A minibinder against a bacterial monooxygenase

An arginine on a target helix stood out at this site, with acidic binder side chains meeting its charge and aliphatic ones lying against it. The target was a bacterial monooxygenase, or possibly one domain of it, and the binder an 86-residue minibinder. All structures and outcomes here were predicted by computation, and none was measured.

Target sequence: MNMNQHPANGGLSTEALSRATGLKPESIRVRLCRTGSYYGIKPRKLPNGRLLWPADSVDRLLSQKQEATA

Starting binder: MSEELRAFLNDPRARRLLKGALRRLKKKNPNMPALDVLEAHAGMLMKRFFNYARSFAAKQGVTDDEDAQDILAGGLVDLAKEVENQ

Computed backbone of the complex, before any changes:
Amino acid sequence: MNMNQHPANGGLSTEALSRATGLKPESIRVRLCRTGSYYGIKPRKLPNGRLLWPADSVDRLLSQKQEATA
Amino acid sequence: MSEELRAFLNDPRARRLLKGALRRLKKKNPNMPALDVLEAHAGMLMKRFFNYARSFAAKQGVTDDEDAQDILAGGLVDLAKEVENQ
Repeated sequence: MNMNQHPANGGLSTEALSRATGLKPESIRVRLCRTGSYYGIKPRKLPNGRLLWPADSVDRLLSQKQEATA
Repeated sequence: MSEELRAFLNDPRARRLLKGALRRLKKKNPNMPALDVLEAHAGMLMKRFFNYARSFAAKQGVTDDEDAQDILAGGLVDLAKEVENQ
């Protein structure tokens, strides 16, 4: 029995993703709107319109590590 | 596709404000595509027009600031495409 839960529903808000990666939230939103994903990562849109990013999004972005590119 | 974004893109005032700002920035960078101009200035543009987008979204029954930011970002992207095609 695992007591380790996700009080934030197992995903990340755009602000939380921004805070964890150093990427600006405006850039994340504009790129998502422009291309349909953020470097291959697609959020879910909740019924109230909020974006929910996969819980592993920070790890995926940091693993891809964009050396000289912003 | 959202009704709120569709309404925003049909609002003559939103169109005038956002396209005007995008054209002004594009004029400073004439060789840069309008979508790249938008991405380079996303923070400033989002901050500048957030209150307008928030007020517009509230009239649609949308009071979450993140939803207003999504509407604004989608509006800026679609209107930058229009600026590029003009």

That arginine was target Arg34, which shared its helix with Glu26, Arg29, Val30, Arg31 and Cys33. The binder laid its third and fourth helices against these residues and also reached a target strand at Gly49, Arg50 and Leu51. Each mutant was made from, and compared with, the incumbent, the best design up to that point.

1. Binder Leu35 to Tyr was predicted to weaken binding. The leucine, in helix 3, had rested against target Arg34, and the mutant could not be placed reliably. A bulky aromatic ring may have fitted the arginine less well.

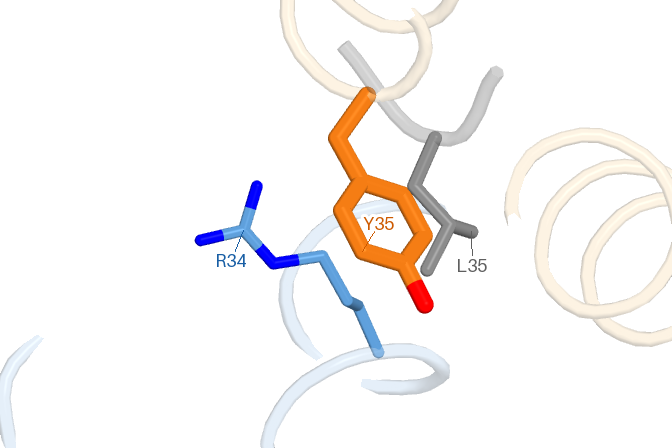
Binder Leu35 to Tyr beside target Arg34, with the old side chain gray, the new one orange and the target blue. Here and below, any dashes link polar atoms that lie close in one sampled model; the text counts only contacts that most of the models share.

2. With binder Asp36 to Tyr, computed binding went down. This helix 3 aspartate had formed a salt bridge with target Arg34. The new pose was uncertain, but a neutral tyrosine could not have supplied that charge pairing.

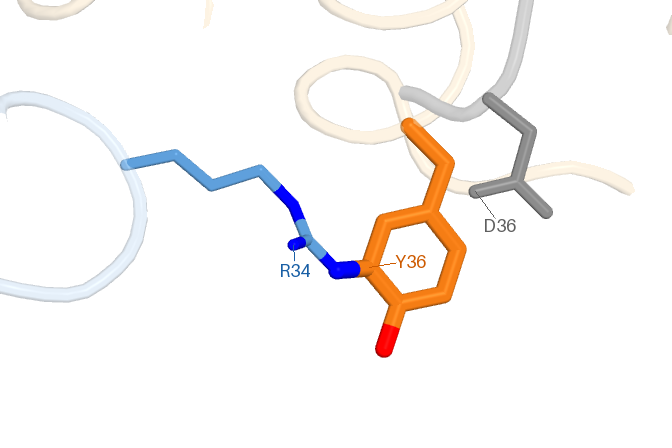
Binder Asp36 to Tyr beside target Arg34.

3. Binder Asp70 to Glu with Val77 to Glu came out far behind in the prediction. In helix 4, Asp70 had paired with target Arg29 and touched Leu51, while Val77 had covered target Cys33 and Arg34. No dependable pose emerged. Burying a charge at position 77 was a plausible cost, though neither substitution was tested alone.

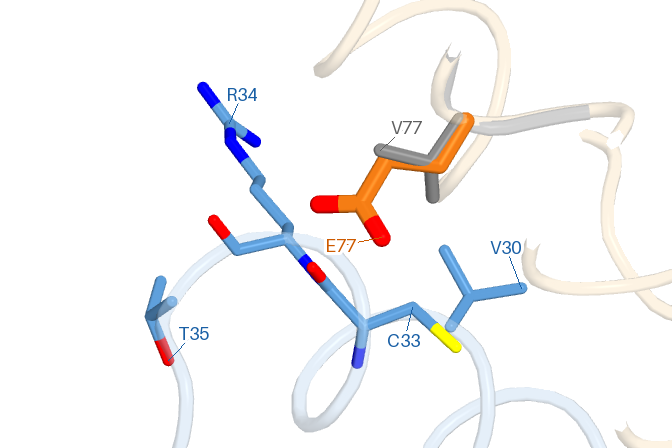
Binder Val77 to Glu, overlaid on the earlier pose, with target Val30, Cys33, Arg34 and Thr35.

4. Binder Ala42 to Pro with Gly74 to Met was disfavored by the calculation. Ala42 had sat against target Glu26 and Val30, and Gly74, in helix 4, had grazed target Cys33. Proline may have distorted helix 3, or methionine crowded the interface, but the model was too uncertain to tell.

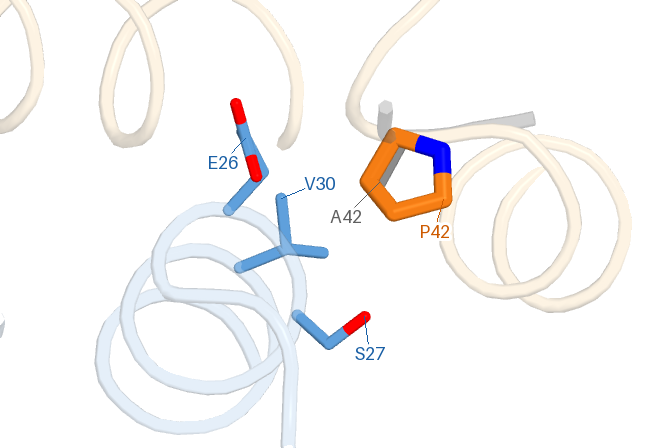
Binder Ala42 to Pro near target Glu26, Ser27 and Val30.

5. Binder Ala73 to Ser was predicted to bind worse. The helix 4 methyl group had lain against target Arg29, and the mutant had no well-defined placement. A hydroxyl there may have shed water without gaining a partner.

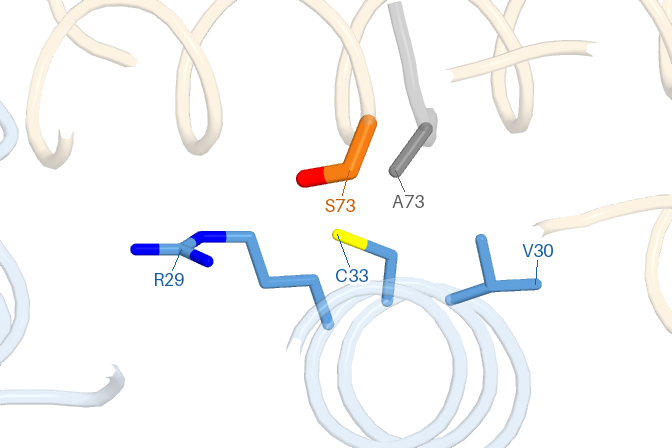
Binder Ala73 to Ser near target Arg29, Val30 and Cys33.

6. For binder Glu39 to Trp with Gly74 to Trp, computed binding fell sharply. Glu39, in helix 3, had lain over target Val30 and bridged to Arg31 and Arg34, while Gly74 had only skirted target Cys33. Without a trustworthy pose, lost charge pairing and added bulk both remained possible causes.

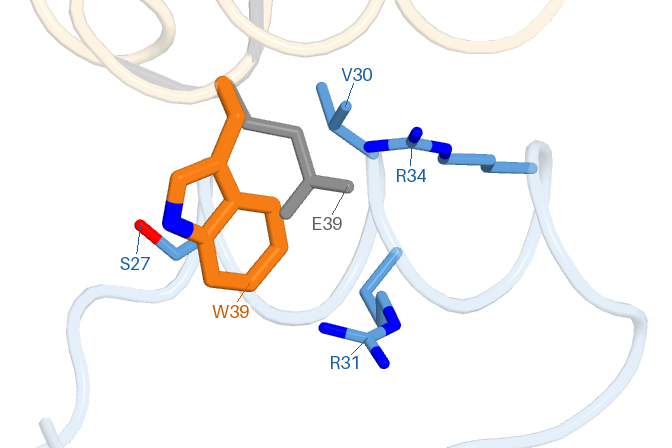
Binder Glu39 to Trp, overlaid on the earlier pose, with target Ser27, Val30, Arg31 and Arg34.

7. Binder Leu38 to Val with Asp70 to Pro came out behind in the prediction. Leu38, in helix 3, had made hydrophobic contact with target Val30, which a shorter side chain might miss. Proline removed the charge facing target Arg29 and probably strained helix 4. The mutant's position stayed unresolved.

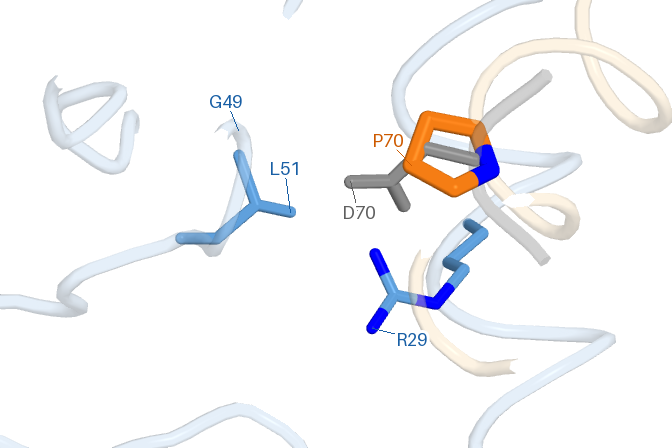
Binder Asp70 to Pro near target Arg29, Gly49 and Leu51.

8. Binder Leu35 to Lys lowered computed binding. No reliable complex was obtained, but replacing a nonpolar neighbor of target Arg34 with a positive charge presumably brought repulsion.

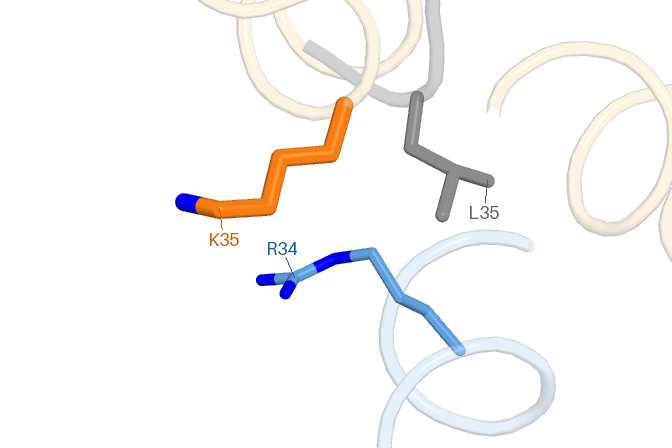
Binder Leu35 to Lys beside target Arg34.

9. Binder Glu39 to Asp with Asp70 to Asn left computed binding about level, and the incumbent stayed. Asp39 still paired with target Arg31 and Arg34 but no longer reached Val30. Asn70 gave up the salt bridge to target Arg29 and only brushed its surroundings. Elsewhere, binder Met46 gained contact with target Val30, while binder Ala42 left target Glu26.

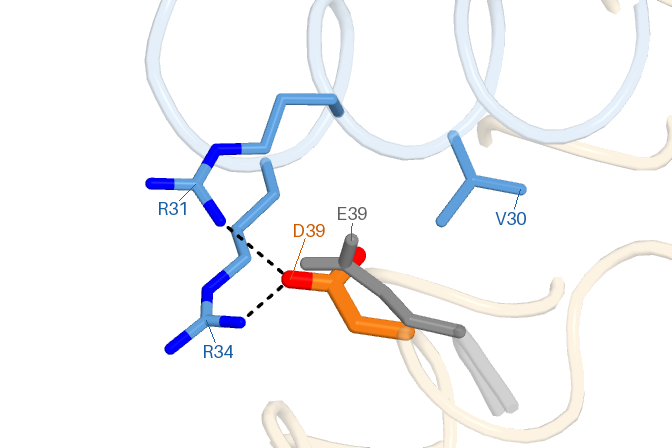
Binder Glu39 to Asp near target Val30, Arg31 and Arg34.

10. Binder Asp70 to Asn alone was predicted to strengthen binding, and this mutant became the incumbent. A hydrogen bond replaced the salt bridge to target Arg29, while binder Glu66 settled against that arginine and no longer sat close to target Glu15. The neutral amide may have relieved crowded negative charge on helix 4. By comparison, Asp39 appeared to have canceled this gain in the previous mutant.

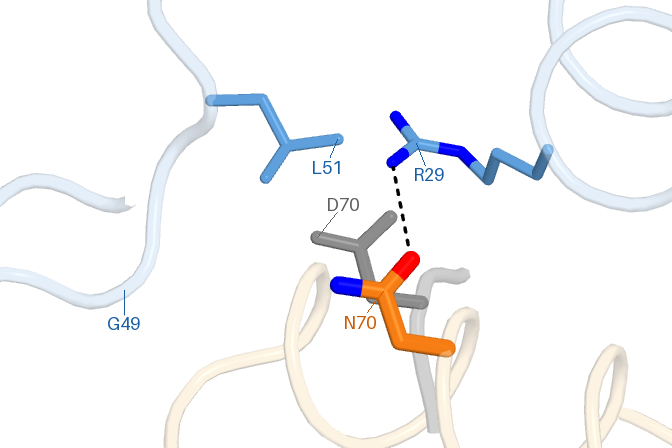
Binder Asp70 to Asn near target Arg29, Gly49 and Leu51.

11. Binder Leu35 to Phe with Glu66 to Lys was disfavored by the calculation. Glu66, in helix 4, had formed a salt bridge with target Arg29 and a hydrogen bond to the target's Leu51 backbone. Lysine lost these and put positive charge near target Arg50. Phe35 still touched target Arg34, but binder Asp36 and Glu39 lost their salt bridges to it, so either substitution could have been responsible.

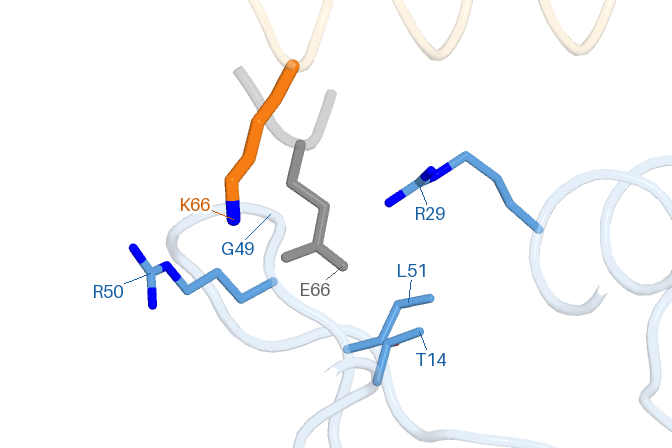
Binder Glu66 to Lys near target Thr14, Arg29, Arg50 and Leu51.

12. Binder Ala42 to Arg with Glu66 to His was predicted to bind far worse. The model offered no firm arrangement. Arginine may have overfilled the alanine's space against target Glu26 and Val30, and histidine lacked the negative charge that had paired with target Arg29.

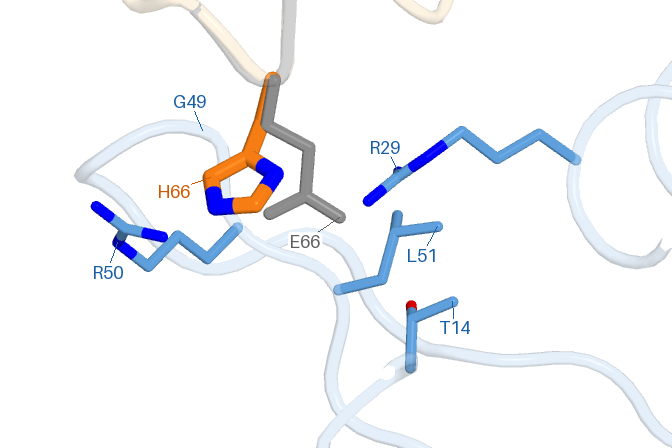
Binder Glu66 to His, overlaid on the earlier pose, with target Thr14, Arg29, Arg50 and Leu51.

13. Binder Ala73 to Ser, now alongside Asn70, sent computed binding down. Serine touched target Arg29 and Val30 just as alanine had, so the contacts did not explain the loss. Together with the earlier serine mutant, it suggested a preference for a nonpolar group here.

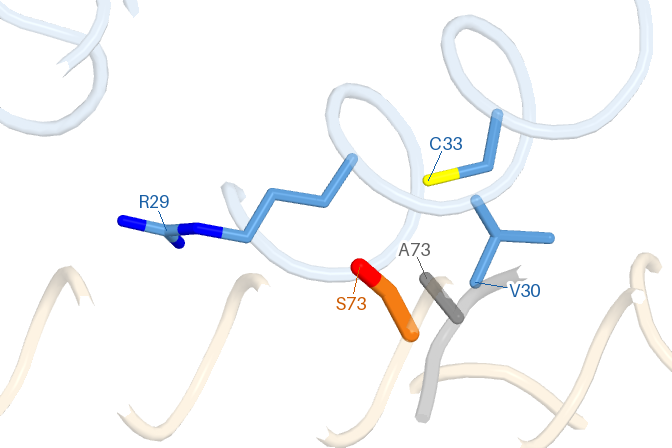
Binder Ala73 to Ser near target Arg29, Val30 and Cys33.

14. Binder Met46 to Lys with Gly74 to Leu was strongly disfavored by the calculation. Met46, in helix 3, had leaned on target Glu26, and no credible pose showed whether lysine could pair with that acid. Leucine may have been too large beside target Cys33, although position 74 was never changed alone.

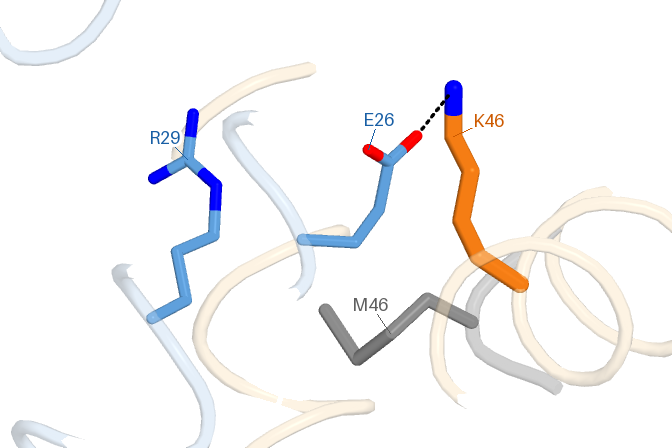
Binder Met46 to Lys near target Glu26 and Arg29.

15. Binder Gly43 to Glu with Asn85 to Ala came out ahead in the prediction, and both were carried forward. In helix 3, glycine had scarcely reached target Glu26, whereas glutamate lay against target Lys24 and Glu26. The added packing and nearby lysine may have outweighed repulsion between the acids. Position 85, in helix 4, had no persistent target contact, but its contribution could not be excluded.

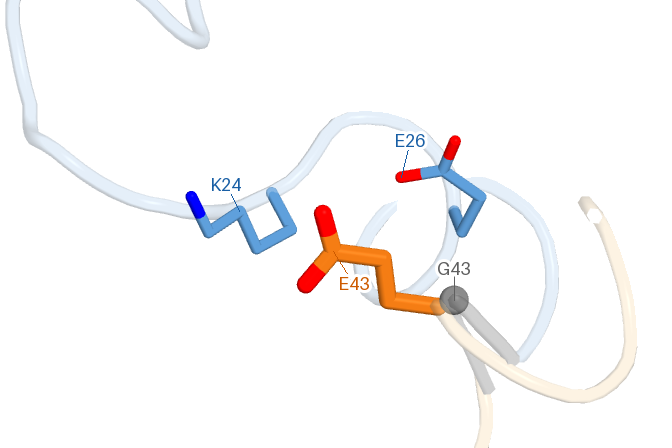
Binder Gly43 to Glu near target Lys24 and Glu26.

16. Binder Leu35 to Arg was predicted to weaken binding. The new side chain still lay against target Arg34 but brought like charges together, and binder Asp36 lost its salt bridge there. As with lysine, repulsion was the likely cost.

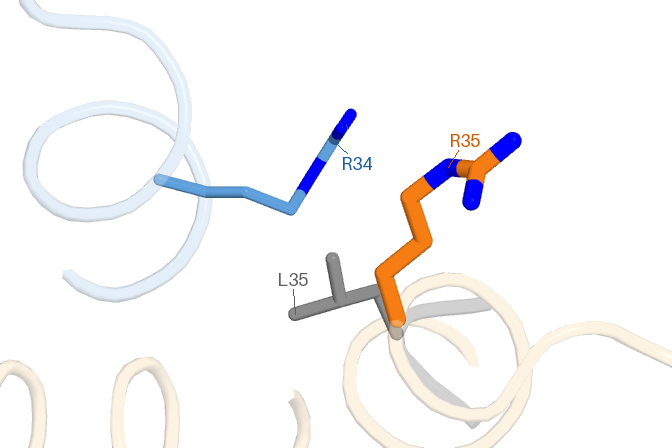
Binder Leu35 to Arg beside target Arg34.

17. With binder Arg13 to Glu and Ala57 to Leu, computed binding went up, giving a new incumbent. Neither position, in helices 2 and 3 respectively, engaged the target consistently before or after. Binder Met46 lost contact with target Val30, and binder Asp67 a salt bridge with target Lys45. The contacts did not explain the gain, which might have reflected overall charge or helix stability.

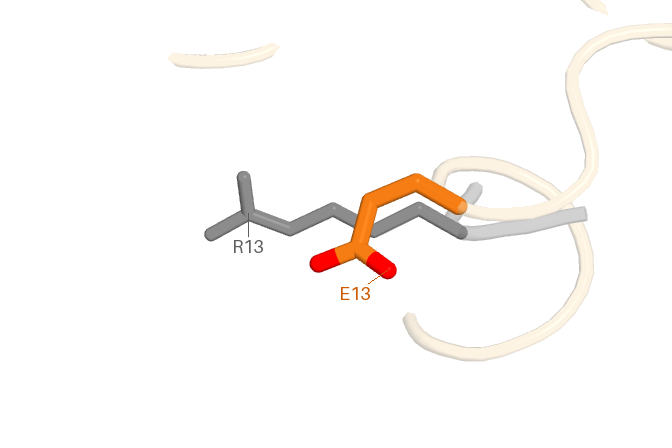
Binder Arg13 to Glu, with no target residue near enough to draw.

18. Binder Glu43 to Ile was predicted to bind far worse. Isoleucine still touched target Lys24 and Glu26 and removed the like-charge pairing. Farther off, binder Asp64 lost its hold on target Arg50, and binder Asn70 its hydrogen bond to the target's Gly49 backbone, although binder Asp67 regained target Lys45. Packing alone seemed insufficient at position 43, where the acid may have helped align the binder.

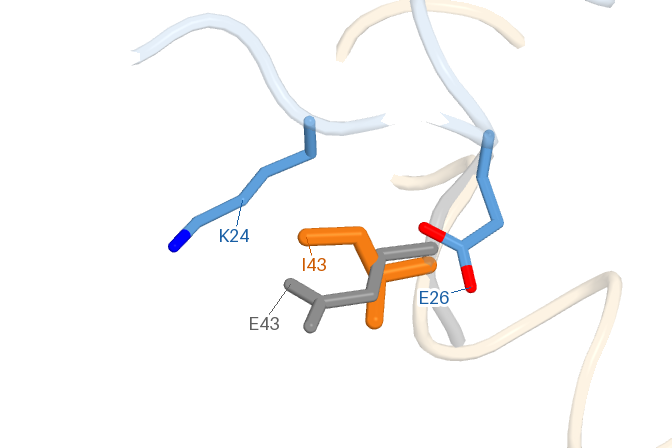
Binder Glu43 to Ile near target Lys24 and Glu26.

19. Binder Glu43 to Gly with Asp67 to Glu came out behind in the prediction. Glycine gave up target Lys24 and hardly met Glu26, while Glu67, in helix 4, touched target Gly49 as aspartate had. The lost packing seemed the likelier cause, though the substitutions were not separated.

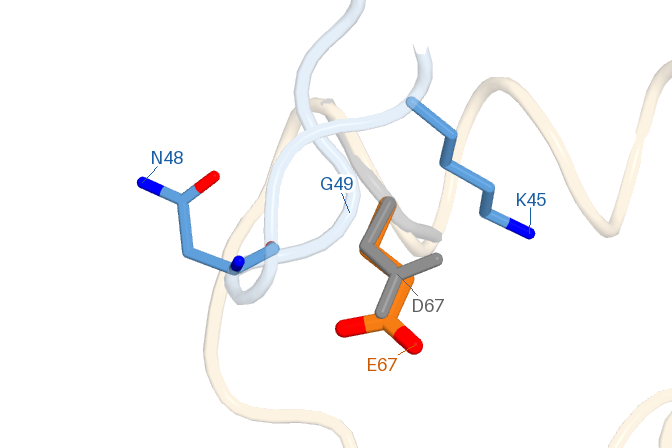
Binder Asp67 to Glu near target Lys45, Asn48 and Gly49.

The best design was mutant 17, predicted to bind far better than the start. It carried Arg13 to Glu, Gly43 to Glu, Ala57 to Leu, Asp70 to Asn and Asn85 to Ala, and its interface was modeled with confidence.

Final binder: MSEELRAFLNDPEARRLLKGALRRLKKKNPNMPALDVLEAHAEMLMKRFFNYARSFLAKQGVTDDEDAQNILAGGLVDLAKEVEAQ

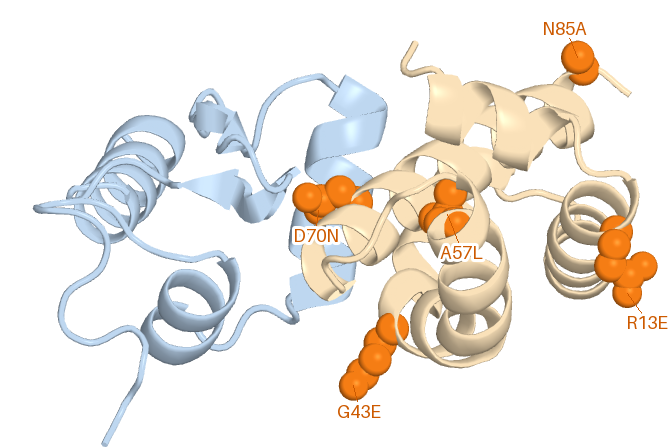
The final complex, with the target pale blue, the binder pale orange and side chains that differ from the start as orange spheres.

The predictions favored a binder that met the target's arginines with well-placed acids: Asp36 at target Arg34, Glu39 at target Arg31 and Arg34, and Glu66 at target Arg29. Binder Asp64 paired with target Arg50 but was never varied. More negative charge was not always preferred, since neutral Asn70 beat aspartate beside target Arg29. Next to target Lys24, however, Glu43 was strongly favored over isoleucine.

Between these polar groups, the favored binder kept aliphatic Leu35, Leu38 and Val77 against target Val30, Cys33 and Arg34, and small Ala42, Ala73 and Gly74 facing the target helix. The calculation argued against positive charge or tyrosine at binder position 35, tyrosine at 36 and serine at 73. On the weaker evidence of paired substitutions, it also disfavored prolines in the interface helices, bulk at 42 or 74, charge at 77 and loss of the acids at 39 and 66.